Nanobody design against Bordetella parapertussis CspA

The target is the cold shock-like protein CspA from Bordetella parapertussis. The site is made mostly of loops and combines exposed aromatic side chains with charged ones.

Target sequence: METGVVKWFNAEKGYGFITPEAGGKDLFAHFSEIQANGFKSLEENQRVSFVTAMGPKGPQATKIQIL

Starting nanobody (VHH) sequence: EVQLVESGGGVVQPGGSLRLSCAASGFTFSESAMHWVRQAPGKGPEWVSSIYTYGDGTLYADSVKGRFTISRDNSKNTLYLQMNSLRPEDTALYYCARTIYVPLPGGRTKVEIGYSSQGTLVTVSS

This is the structural model for those sequences.
């Protein structure tokens, strides 16, 4: 499990990017990976936990939880 | 002026189907995530479903998953909710809604769901 900060997230499109605190490339974040009830969205500068995994478009953040 | 006008509600028996429509105007419909929210008598609002603008991504409350289908037609500025296998507990006033951004202190914003005050009534009763 890793931590990072939401770089940006477009609530209309349902995706954005997370910057890992440990460094490395920004990770794609899709709404389907957000562990929340109801409408799923993230906000810029939210701190999150996640697991890095290989997605259809390369590495992405999975199992995203807002901290 | 943003307007959301729901229609298609009615009285159906358990196991029946209804299709709700929501005509939208006053904003760029094709660029807005859209939602359905319902409110049963004596209860607070319950989120039902959302549809994003990218890749036709959809979300459903567990209570309706597999029975309800959200869709949109951007050429008609219209949001839909196909409701199948209806149950008495689905009885509620149904509202369509769009994503809104509420200002917070310090120049930040909060993402919320904004819905109309009218709604369309669905009654599931034998």

Residues are numbered sequentially along each chain, not by an antibody scheme. At the start, the binder's contacts cluster around target Glu12 and Phe39. All structures and binding effects here are computed estimates, and none has been tested by experiment. Each mutant is built on and compared with the current lead, initially the starting nanobody.

1. S32K/G57A changes binder Ser32 and Gly57, which only graze target Glu12 and Phe31, respectively. The pair is predicted to make the nanobody bind slightly better, and this mutant becomes the current lead. Lys32 forms a salt bridge with Glu12, and Ala57 rests against Phe31. Charge pairing is a plausible reason, though this mutant cannot separate the two edits.

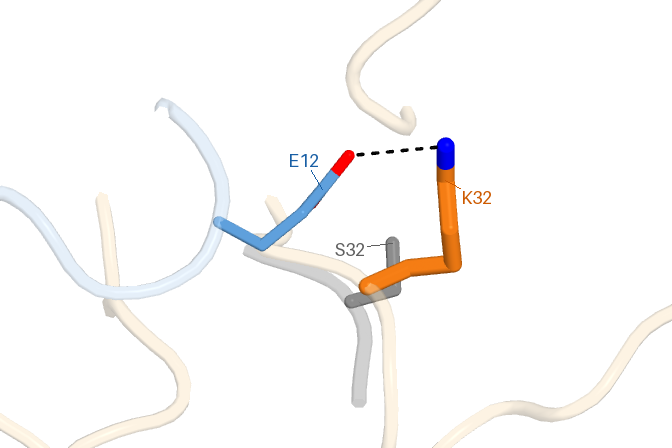
S32K beside target Glu12, with the old side chain gray, the new one orange and the target blue. Throughout, dashed lines are the polar contacts of just the one model drawn; some don't hold up in repeat predictions, and the text doesn't count them.

2. A33I/I113L changes binder Ala33, which lies against target Glu12 and hydrogen-bonds to it through the backbone, and binder Ile113, which contacts target Phe39. The predicted call: far worse, so the lead stays. The mutant cannot be placed reliably on the target. A branched side chain may overcrowd position 33, but either edit could be responsible.

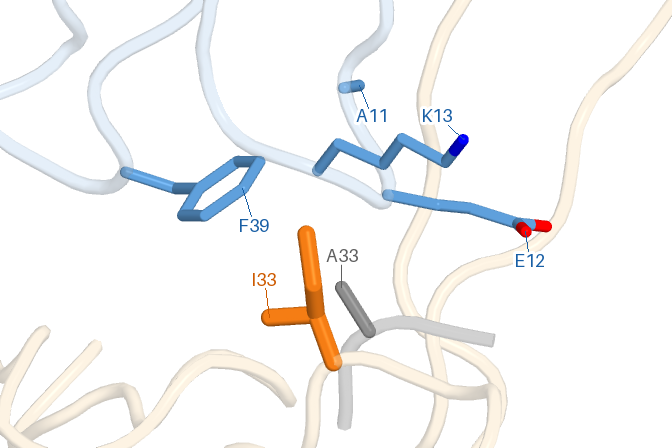
A33I with target Ala11, Glu12, Lys13 and Phe39.

3. Y101R replaces binder Tyr101, which touches target Ala11 and Glu12 and hydrogen-bonds to the latter. The model suggests higher affinity than before, and the edit joins the lead. Arg101 gives up those contacts for a salt bridge with target Glu43. Its long, positive side chain probably helps by pairing with a second acidic residue.

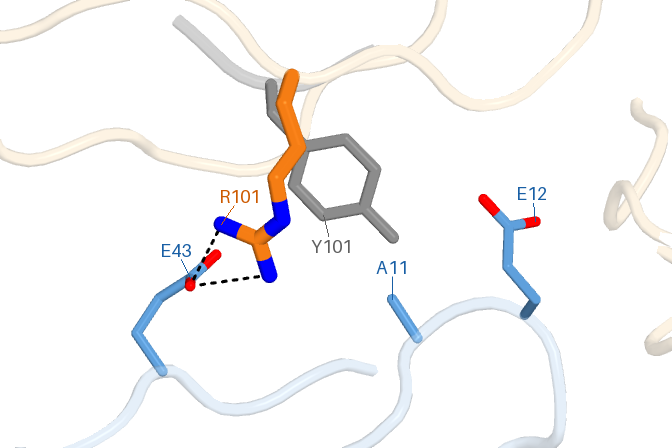
Y101R with target Ala11, Glu12 and Glu43.

4. K32I/K110H replaces binder Lys32, salt-bridged to target Glu12, and binder Lys110, which just brushes target Glu43. Modeled binding is far worse, and both edits are dropped. Ile32 hardly reaches Glu12, His110 hydrogen-bonds to Glu43, and binder Arg101 switches from Glu43 to Glu12. The likely cost is that the two glutamates no longer each have a salt bridge.

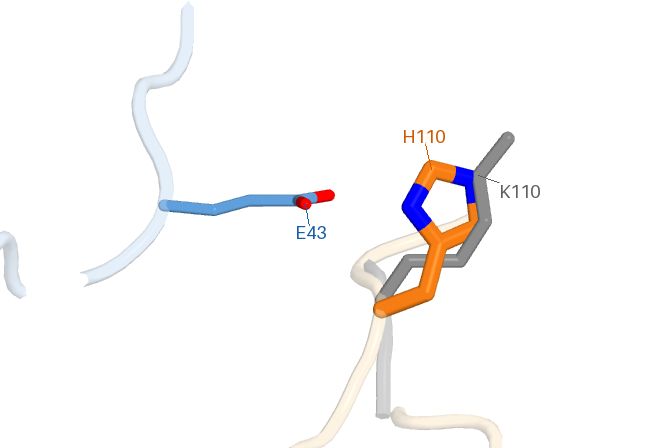
K110H with target Glu43.

5. H35W enlarges binder His35, which sits against target Phe39. The computed verdict: far worse, so His35 stays. No dependable bound arrangement emerges. Tryptophan may be too large for a spot where binder Trp47, Ser50 and Tyr52 also gather around Phe39.

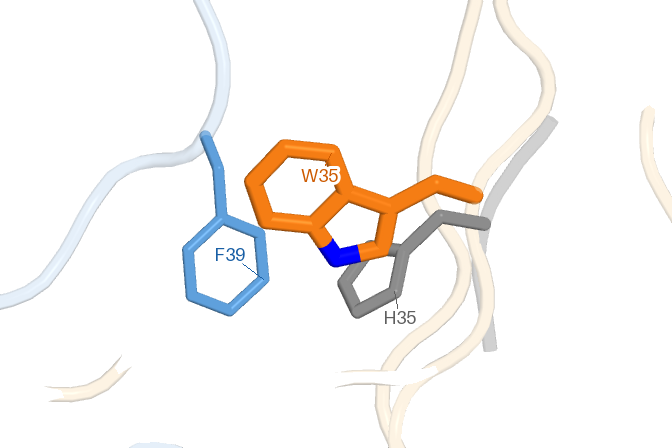
H35W with target Phe39.

6. K32Y replaces the binder lysine paired with target Glu12. The model puts affinity lower than before, and the lead is unchanged. Tyr32 still touches Glu12 but cannot form a salt bridge. New contacts elsewhere, including a hydrogen bond from binder Thr99 to Glu12, apparently do not make up for the lost charge.

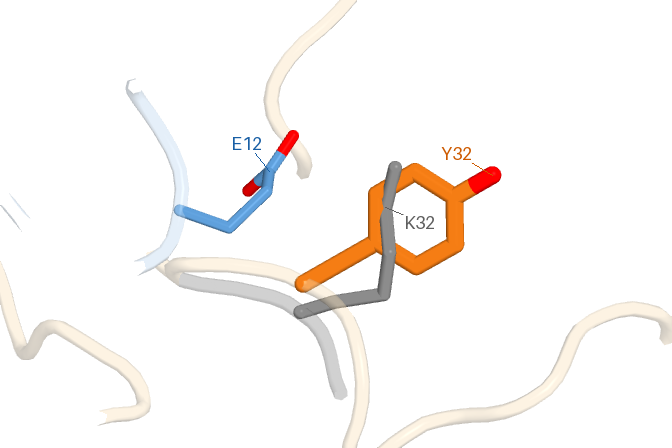
K32Y with target Glu12.

7. D56G/P105G changes binder Asp56 and Pro105, neither in lasting contact with the target. The mutant is predicted to bind about as well as the lead and is not kept. The glycines make no lasting contact either, which probably explains the small effect.

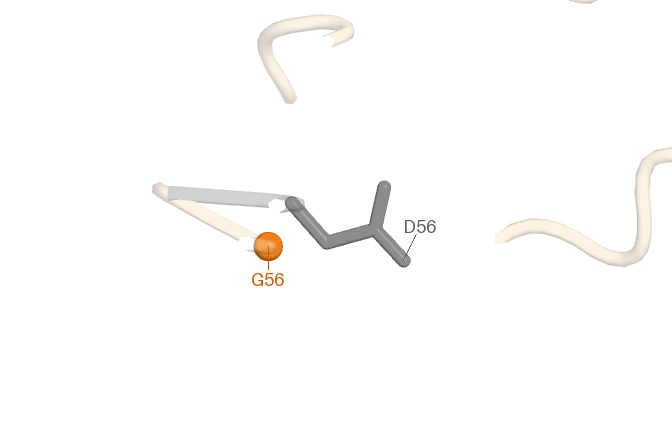
D56G, with no target residue near enough to draw.

8. V111Y changes binder Val111, which touches target Ala11 and makes a backbone hydrogen bond to target Glu43. The predicted call: worse, so Val111 stays. Tyr111 keeps both interactions, but binder Tyr52 loses target Glu12 and binder Leu59 loses target Phe31. Although binder Arg108 and Lys110 gain contacts, the bulky ring may shift how the nanobody sits.

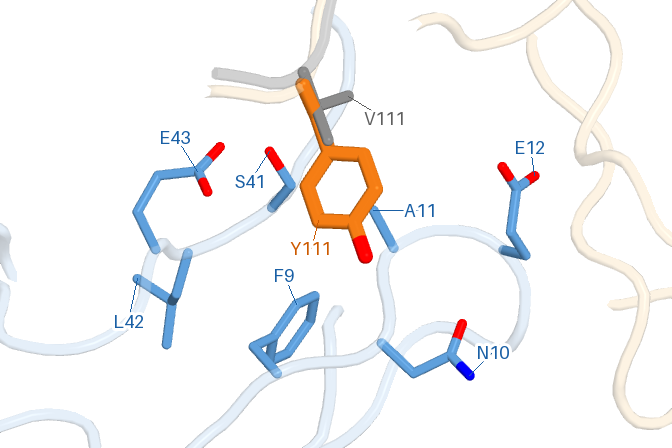
V111Y with nearby target residues, including Phe9, Ala11 and Glu43.

9. E31N neutralizes binder Glu31, which only skims target Glu12. The model leaves affinity about where it was, and the edit is not carried forward. Asn31 is just as peripheral, so there was probably little repulsion between the glutamates to relieve.

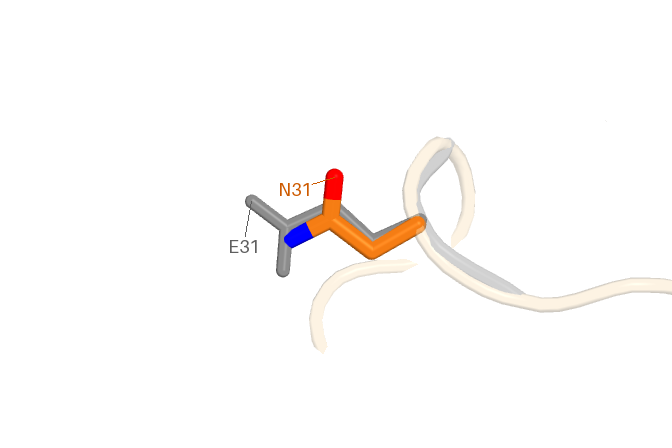
E31N, with no target residue within drawing range.

10. K32Y/T99N changes two binder residues that meet target Glu12, Lys32 through a salt bridge and Thr99 through packing. The pair is expected to make little difference to binding, and the lead stays. Tyr32 scarcely contacts Glu12, but Asn99 hydrogen-bonds to it and binder Arg101 moves over to it from target Glu43. Since K32Y alone fares worse, T99N appears to compensate, perhaps by restoring polar partners to Glu12.

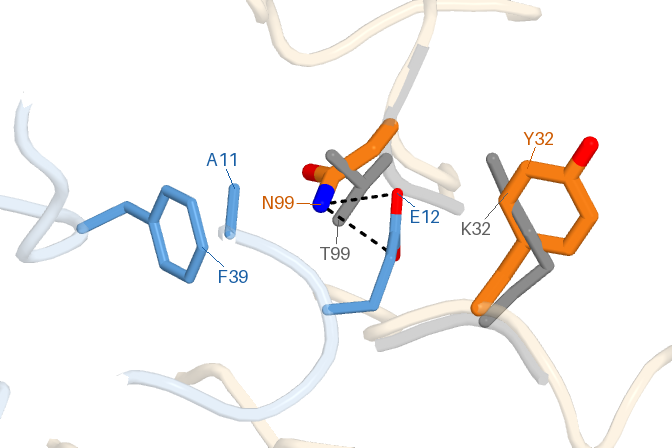
T99N and K32Y with target Ala11, Glu12 and Phe39.

11. Y52W changes binder Tyr52, which touches target Glu12, Lys13, Gly14, Phe31 and Phe39 and hydrogen-bonds to the backbone of target Lys40. The computed call: far worse, so Tyr52 stays. Trp52 keeps the packing partners but hydrogen-bonds to the backbone of target Ala11 instead, and binder Ser50 loses Phe39. The position seems to suit tyrosine's size and hydroxyl more than aromatic bulk in general.

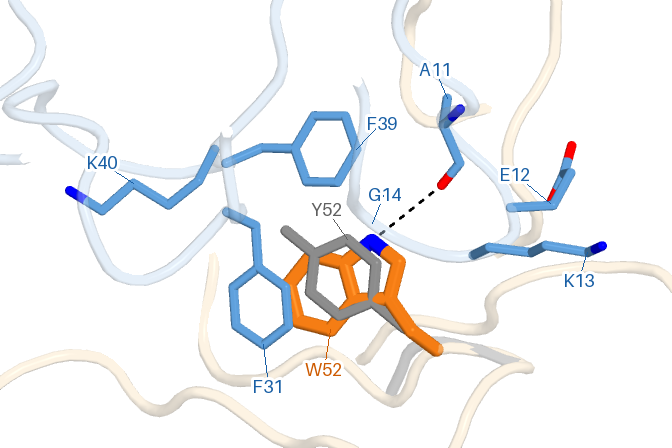
Y52W with target Ala11 through Gly14, Phe31, Phe39 and Lys40.

12. E31R/K110M changes binder Glu31 and Lys110, in marginal contact with target Glu12 and Glu43, respectively. The model suggests lower affinity, and neither edit is kept. Both new side chains remain marginal, while binder Val111 replaces Ile113 against target Phe39. The contacts do not explain the decline.

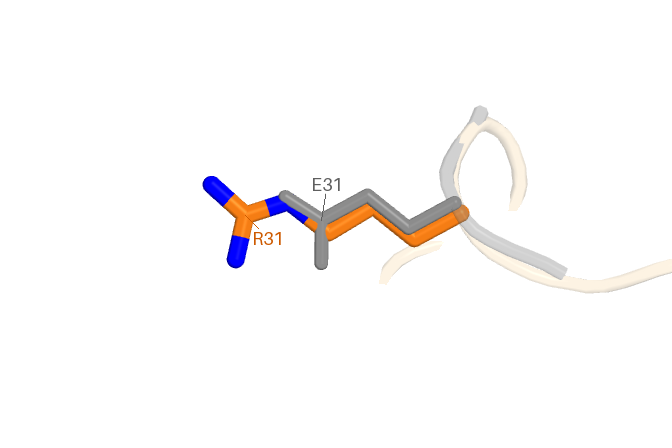
E31R, with no target residue close enough to show.

13. A57G reverts binder Ala57, which rests on target Phe31. The edit is predicted to make the nanobody bind better, and this mutant becomes the current lead. Gly57 only grazes Phe31, and target Phe39 gains binder Ala33 while losing binder Ile113. Glycine's small size or backbone freedom may let the interface settle, which hints that the gain in mutant 1 comes from S32K.

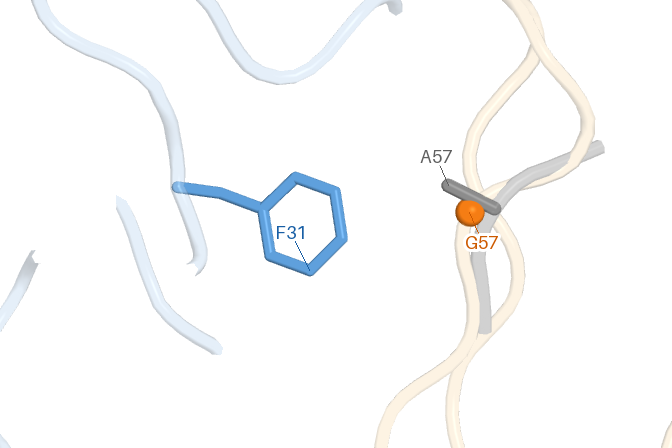
A57G with target Phe31.

14. R101Y reverts binder Arg101, salt-bridged to target Glu43. The predicted call: worse, so Arg101 stays. Tyr101 regains its contacts with target Ala11 and Glu12, including the hydrogen bond. As in mutant 3, these seem to be worth less than the charge pair.

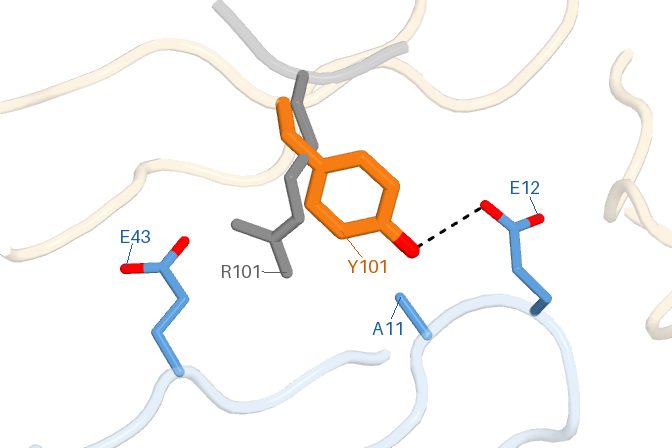
R101Y with target Ala11, Glu12 and Glu43.

15. P105G/R108Q changes binder Pro105 and Arg108, which lie in the long third binding loop without persistent target contacts. Modeled affinity stays about where it was, and the lead is unchanged. Neither replacement engages the target, suggesting that these positions contribute little.

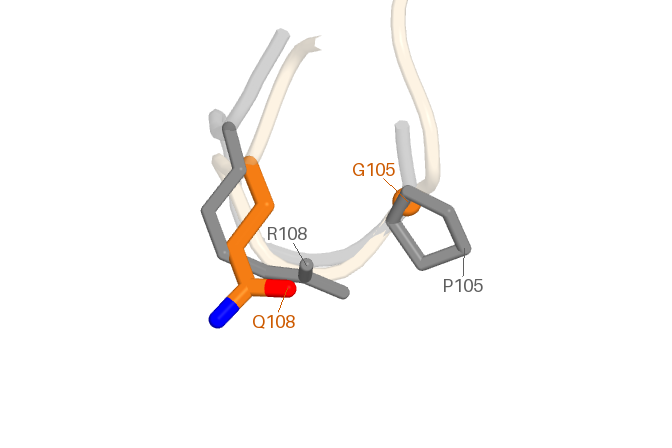
P105G and R108Q, with no target residue near enough to draw.

The best design is mutant 13, which differs from the start by S32K/Y101R. It is predicted to bind far better than the starting nanobody, with moderate confidence in the modeled interface.

Final sequence: EVQLVESGGGVVQPGGSLRLSCAASGFTFSEKAMHWVRQAPGKGPEWVSSIYTYGDGTLYADSVKGRFTISRDNSKNTLYLQMNSLRPEDTALYYCARTIRVPLPGGRTKVEIGYSSQGTLVTVSS

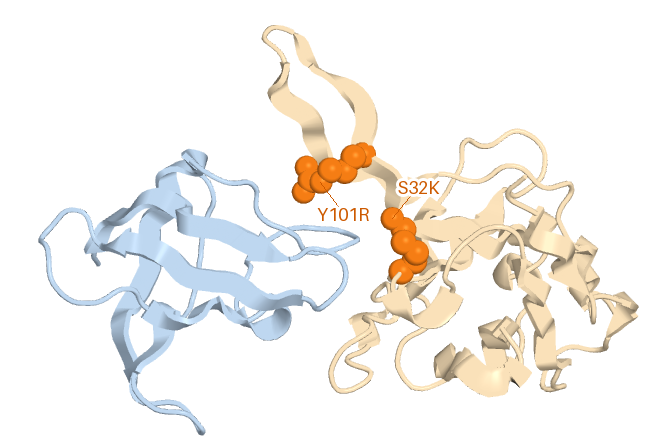
The whole final complex, with the target pale blue, the binder pale orange and the side chains changed by S32K/Y101R as orange spheres.

The predictions favor a binder that gives target Glu12 and Glu43 each a positive partner: lysine at binder position 32 and arginine at 101. They also favor tyrosine at the central position 52, where it spans target Glu12 to Gly14, Phe31 and Phe39 and hydrogen-bonds to the Lys40 backbone. Binder Ala33, His35, Trp47, Ser50 and Leu59 complete a close fit around target Phe39. Binder Thr53 and Tyr54, never varied here, add hydrogen bonds to target Glu12 and Lys57. Smaller side chains are preferred at binder positions 57 (glycine over alanine) and 111 (valine over tyrosine).

The models argue against tryptophan at binder positions 35 and 52, against the combinations A33I/I113L and E31R/K110M, and against removing either salt bridge without compensation. At this site they favor matched charges around a snug aromatic core over added bulk.